Mutations in a minibinder against an alpha/beta hydrolase fold-3 protein

The target was an alpha/beta hydrolase fold-3 domain-containing protein from Pentapetalae.

Target sequence: MDSSDKIVKEIRGIIRVYEDGRFQKLTGTEVLPAGIDPSSGVQSKDVIISPETNLSARLYLPKTATKKLPLLIYFHGGGFIIESPFSPLYHNFSNLVAAESNVVIVSVDYRTAPEHPVPTCLNDSWEAIKWVTGNCPEPWINDYADLENVFFAGDSAGATIAHHMAIRVGSENPRLSINLRGIILLHPYFWGADRIGSEGEHPWKPFMEDVWMFAHPGTSGLDDPLINPDKDPKVSDVGCSKVLVCVAEKDILKDRGWYYKDILGKNGWNGDIEVIEDKEVDHVFFLFYPSADNAVTLRKRICTFINNNPNM

Starting binder: SLQMILSGFMSPIYVSSFKNQRKSLKPDDKKRFNVVLDKFKAVLEKGDPKDAELAEKYYDEKNAILDEAARR

Predicted starting complex, target first:
Amino acid sequence: MDSSDKIVKEIRGIIRVYEDGRFQKLTGTEVLPAGIDPSSGVQSKDVIISPETNLSARLYLPKTATKKLPLLIYFHGGGFIIESPFSPLYHNFSNLVAAESNVVIVSVDYRTAPEHPVPTCLNDSWEAIKWVTGNCPEPWINDYADLENVFFAGDSAGATIAHHMAIRVGSENPRLSINLRGIILLHPYFWGADRIGSEGEHPWKPFMEDVWMFAHPGTSGLDDPLINPDKDPKVSDVGCSKVLVCVAEKDILKDRGWYYKDILGKNGWNGDIEVIEDKEVDHVFFLFYPSADNAVTLRKRICTFINNNPNM
Amino acid sequence: SLQMILSGFMSPIYVSSFKNQRKSLKPDDKKRFNVVLDKFKAVLEKGDPKDAELAEKYYDEKNAILDEAARR
Repeated sequence: MDSSDKIVKEIRGIIRVYEDGRFQKLTGTEVLPAGIDPSSGVQSKDVIISPETNLSARLYLPKTATKKLPLLIYFHGGGFIIESPFSPLYHNFSNLVAAESNVVIVSVDYRTAPEHPVPTCLNDSWEAIKWVTGNCPEPWINDYADLENVFFAGDSAGATIAHHMAIRVGSENPRLSINLRGIILLHPYFWGADRIGSEGEHPWKPFMEDVWMFAHPGTSGLDDPLINPDKDPKVSDVGCSKVLVCVAEKDILKDRGWYYKDILGKNGWNGDIEVIEDKEVDHVFFLFYPSADNAVTLRKRICTFINNNPNM
Repeated sequence: SLQMILSGFMSPIYVSSFKNQRKSLKPDDKKRFNVVLDKFKAVLEKGDPKDAELAEKYYDEKNAILDEAARR
């Protein structure tokens, strides 16, 4: 083994970095093809949003799409480092949600760290939103997406992205002309320098901090407004009227999901926020165990949140 | 470096990464790898915090198999 093959950094299970600057993402790299999901009949296809950066998305159209449907723009998790819309976890989740909630999904293939550190993912995700909402040439969007009935969602790091996209909707001048009805934050990856709840006792604390520092080398640290909503002066600009936060009882991030409700409330955000805690499960359990009763129930809550809007 | 911590959060991520890395191995190396993977999964399923160093040992053994195979 020569010196170029020496490992200089490893986040176990996630990524290896070699002395010569090469890296190897250890999971979340498998790509399933777009097509027709045989169990649900949901169709999917890949589109290029920006050829210059190769920004793309996987679109999902339910079997029963005969009229305009709610639009869900989804941002995958993976610590800003791993995963994609195309991976088995996210492709399968999107097929299930599209079928069960009867929604058009745009699953954004934003660029990831380390090759594209945070905030590249935020800028890419905003570009995807502008593409969808600004004279989109794509027939699945033009014919089947109701832009008066838009939702953002994400899990883990993707929930962080969805939160910031909602802030951009609420704070952009001139404002983007969409009706963002709500956001769904599944096990959101928020943090902070000051410990809350059980964080100081949780064995995964160093891992969560290491992932952030690796994904965003230019960060101001654990109180960076990008990861700590309590330090963000724009936090009340969340540009929708309702928020659903899901947390898992065993998840190190649970208390930050609960705290997000308090943060919005104390900063005068004018909307409805609900936090739902699933018992006896851990971070993003619904991706790994989609047939479990609590995963099925979670997806029903997503459906209810999207489809029981008073204005539709 | 961080000591391996046993929880439901990272267990499926670690197992997924092992299975992904296994794909490139020849049959004899896969057999050795599978023995280590099975031991690692057992430690993760038990979830005893006292076994954190044992989980790290199996993680390192898996890497040793991968490095040895890559040199061949």

All structures and outcomes here came from computational predictions of the interface, and no affinity was measured.

The first variant was Y14H, in the binder's first helix, where the tyrosine packed against target R12 and G13. The modelled interface deteriorated sharply, and the binder could no longer be placed reliably. Histidine is smaller and more polar, so it probably covered the arginine's hydrocarbon stem and the neighbouring glycine less well. The starting design remained the current lead.

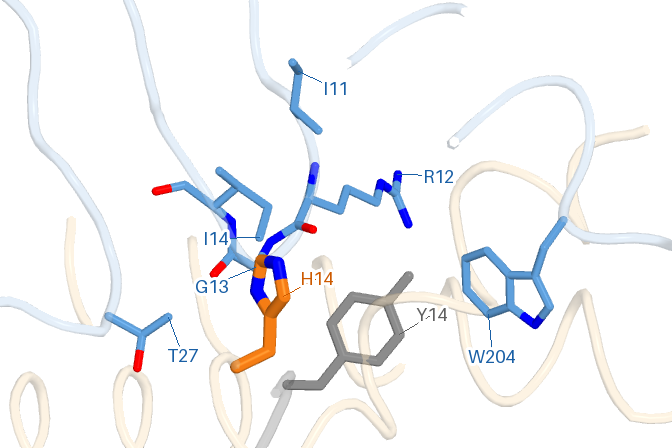
Y14H near target R12 and G13, with the old side chain in gray, the new one in orange and target residues in blue. These views use one predicted model apiece and draw its polar contacts as dashes; the description keeps to bonds found in a majority of the models.

K30R changed a lysine in the second helix that made no consistent contact with the target. The modelled interface was essentially unchanged. Arginine did not engage the target either, as one might expect of a swap that preserved charge away from the interface. It was not kept.

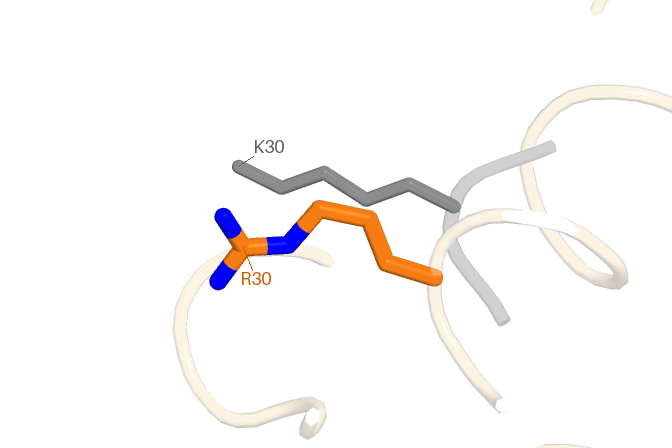
K30R, with no target residue close enough to draw.

M4I altered the binder's N-terminal loop, where methionine had no regular partner on the target. The modelled interface held about level. Isoleucine lay against target P203, W204 and F207, while binder E56 lost its packing on target R12. The added hydrophobic contact brought no net benefit, and the starting design stayed.

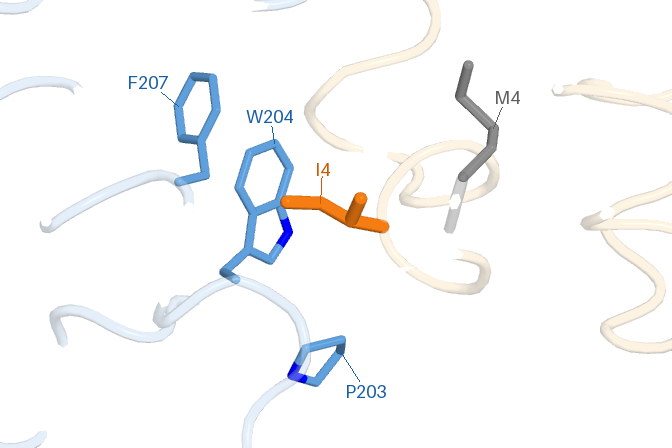
M4I beside target P203, W204 and F207.

M4F/Y14H combined phenylalanine at that loop position with replacement of the tyrosine that rested on target R12 and G13. This time the modelled interface deteriorated severely, leaving no dependable binding geometry. Y14H had done the same alone, so the rejected pair revealed little about the phenylalanine.

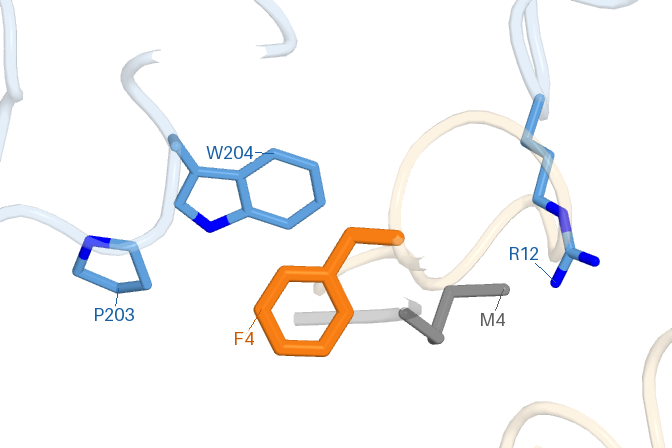
M4F, from the M4F/Y14H variant, near target R12, P203 and W204.

Y59E changed a tyrosine in the third helix that packed on target E10 and R12 and hydrogen-bonded to both E10 and the G13 backbone. A large deterioration of the modelled interface followed, with the binder's position uncertain. Glutamate likely could not replace the ring's packing, and it would have put negative charge beside target E10. The tyrosine stayed.

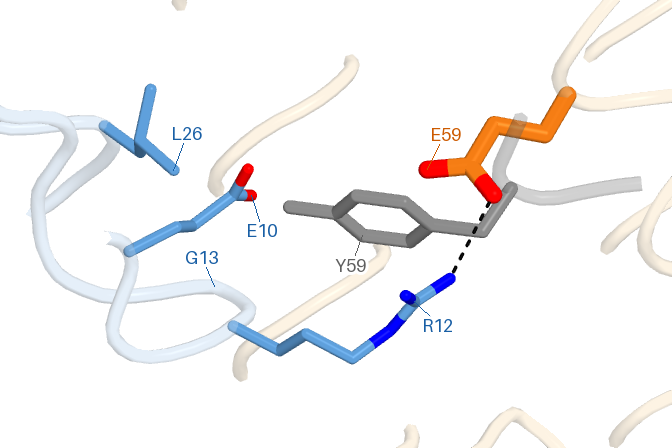
Y59E with target E10, R12, G13 and L26.

E56K, in the same helix, reversed the charge of a residue lying against target R12. The modelled interface deteriorated heavily and no convincing complex emerged. Repulsion between lysine and that arginine was the likely cause, and the mutation was dropped.

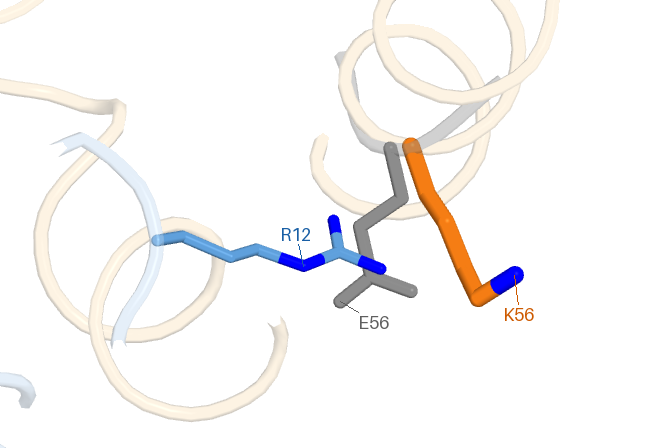
E56K next to target R12.

M10Q/N63T changed a first-helix methionine that packed on target W204 and F207, along with a third-helix asparagine that only grazed target E10 and R16. The modelled interface deteriorated greatly, and the placement became unreliable. Polar glutamine may have suited the aromatic patch poorly, while branched threonine may have strained the helix. Neither was tested alone, so the cause remained open, and both were discarded.

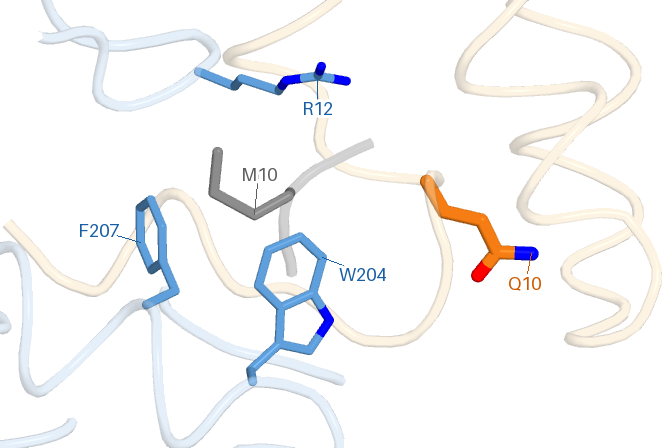
M10Q, from the M10Q/N63T variant, with target R12, W204 and F207.

M4F/G8E made two changes in the N-terminal loop, where M4 had no steady contact and G8 just brushed target D282. The modelled interface improved, making this the current lead. Binder F4 packed against target F207, and binder E8 formed a salt bridge with target K250. Meanwhile, binder S7 lost its hydrogen bond to target W204, and binder M10 its packing on that residue. The aromatic contact and the charge pair were both plausible contributors, but no variant separated them.

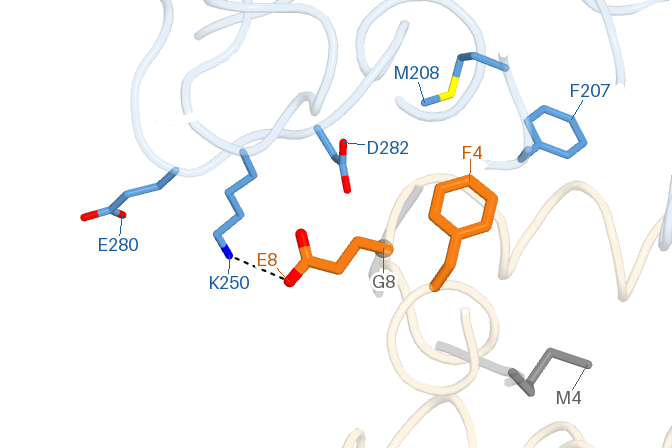
M4F/G8E with target F207, M208, K250, E280 and D282.

F9V/L66F was built on this new lead. Binder F9, in the loop, packed on target D282 and H283 and made a backbone hydrogen bond to D282, while L66, in the third helix, lightly touched target R16. The modelled interface deteriorated steeply, with no trustworthy arrangement of the two chains. Valine may have left a gap where the ring had been, or the added bulk at position 66 may have caused crowding. The effects could not be told apart, and neither mutation was kept.

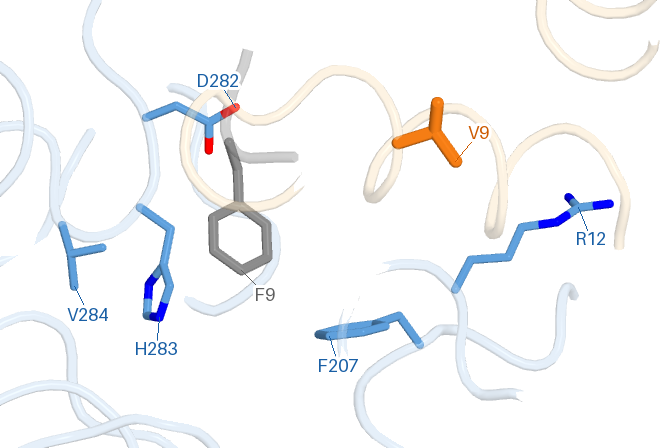
F9V, from the F9V/L66F variant, near target F207, D282 and H283.

V35E replaced a second-helix valine with no lasting target contact. The modelled interface deteriorated drastically, and the binder lacked a well-defined placement. Contacts did not explain this, though a charge here might have disturbed the binder's own helical packing. The current lead stood.

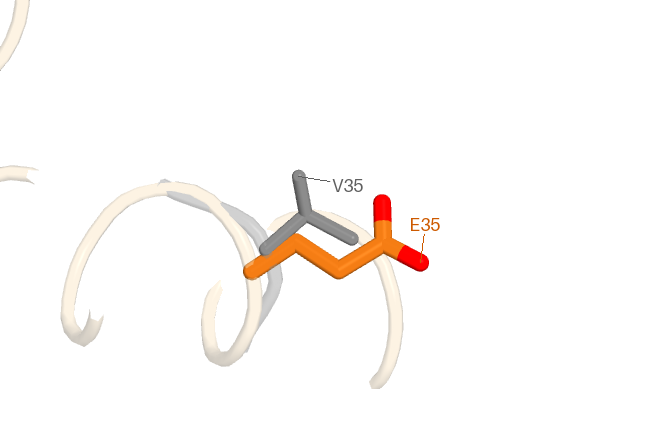
V35E, with no target residue near enough to show.

K30R/V35E paired the two second-helix mutations, both at residues that sat clear of the target. Again the modelled interface deteriorated sharply, without a credible complex. Since K30R had been neutral earlier and V35E was damaging alone, the glutamate was the likely cause. The pair was set aside.

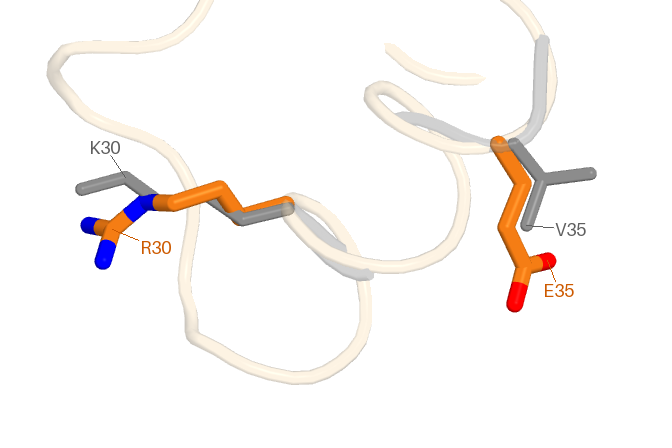
K30R/V35E, with no target residues in range.

L6I changed an N-terminal loop leucine that had no persistent contact with the target. The modelled interface improved, and this became the current lead, retaining M4F/G8E. Isoleucine made no steady contact either, but binder L2 gained a backbone hydrogen bond to target R12 and packed on target P206 and F207. Binder F4 left F207, and binder E56 lost its packing on R12. The effect seemed indirect: branching close to the backbone may have favored a loop shape that brought L2 onto the target.

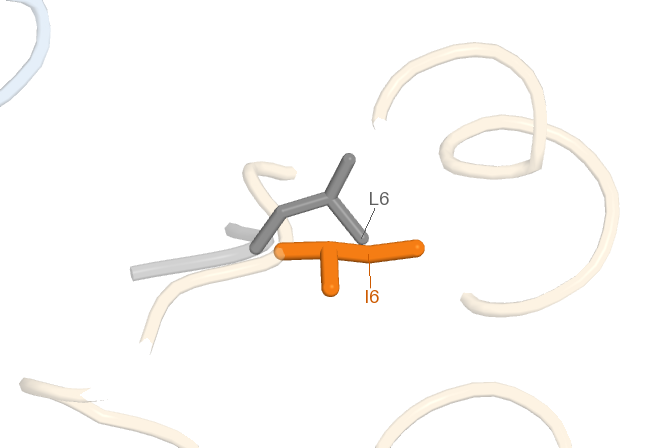
L6I, with no target residue close enough to appear.

Y59D revisited the tyrosine that packed on target E10 and R12 and hydrogen-bonded to E10 and the G13 backbone. The modelled interface deteriorated by a wide margin, leaving the binder's location in doubt. Like glutamate, aspartate lacked the ring and would have brought negative charge toward E10, which probably explained both results. It was not carried forward.

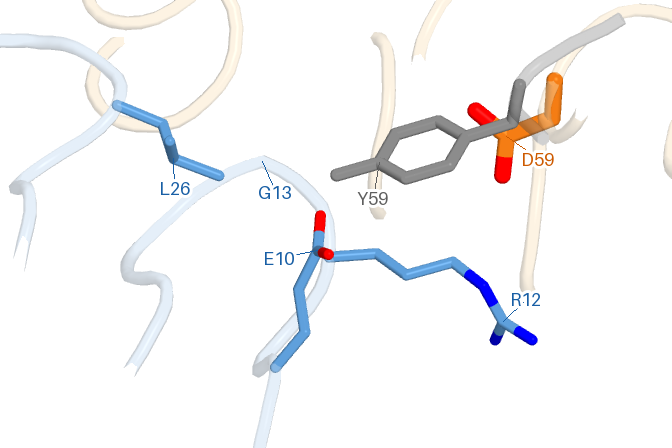
Y59D among target E10, R12, G13 and L26.

F4Y added a hydroxyl to the loop phenylalanine, which in the current lead rested against target R12. The result was a large deterioration of the modelled interface. Tyrosine packed on target P203 instead, and binder L2 lost its hydrogen bond to R12 and its packing on P206 and F207. Binder E8 gained packing on target K250, which did not compensate. The hydroxyl may have been hard to accommodate in the earlier loop arrangement, so phenylalanine stayed.

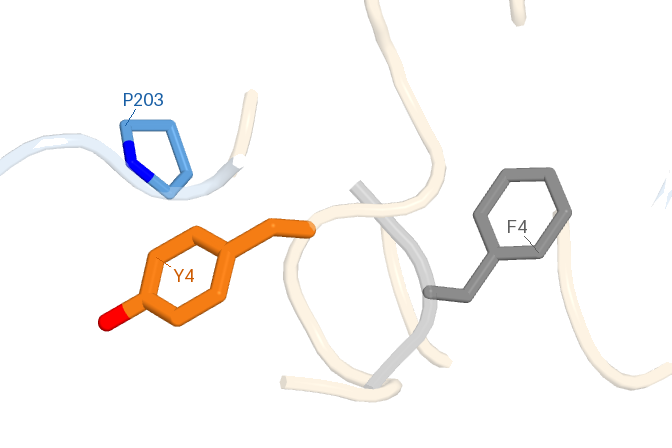
F4Y beside target P203.

The best design overall carried M4F/L6I/G8E. Its modelled interface was confidently predicted and greatly improved over the start.

Final binder: SLQFIISEFMSPIYVSSFKNQRKSLKPDDKKRFNVVLDKFKAVLEKGDPKDAELAEKYYDEKNAILDEAARR

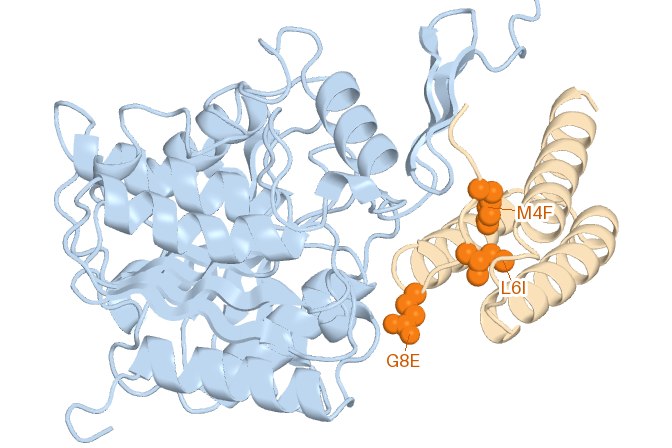
The final complex, with the target in pale blue, the binder in pale orange and the mutated side chains as orange spheres.

For this target, the predictions favored a binder that covered two areas. Around target E10, R12 and G13, they favored tyrosines at binder positions 14 and 59 and glutamate at 56, which formed a salt bridge with R12 in the final model. Binder D67 also paired with target R16, though it was never varied. Across target P203, W204, P206, F207 and H283, the final model used the hydrophobic binder residues L2, I5, F9 and M10, with E8 reaching target K250 nearby. L2 and I5 went untested, and the evidence for F4, E8, F9 and M10 came partly or wholly from double mutants.

The predictions also favored isoleucine over leucine at binder position 6 and phenylalanine over tyrosine at 4, apparently because of how the loop sat. They disfavored histidine at 14, lysine at 56, acidic residues at 59 and glutamate at 35, even though that position made no steady contact with the target.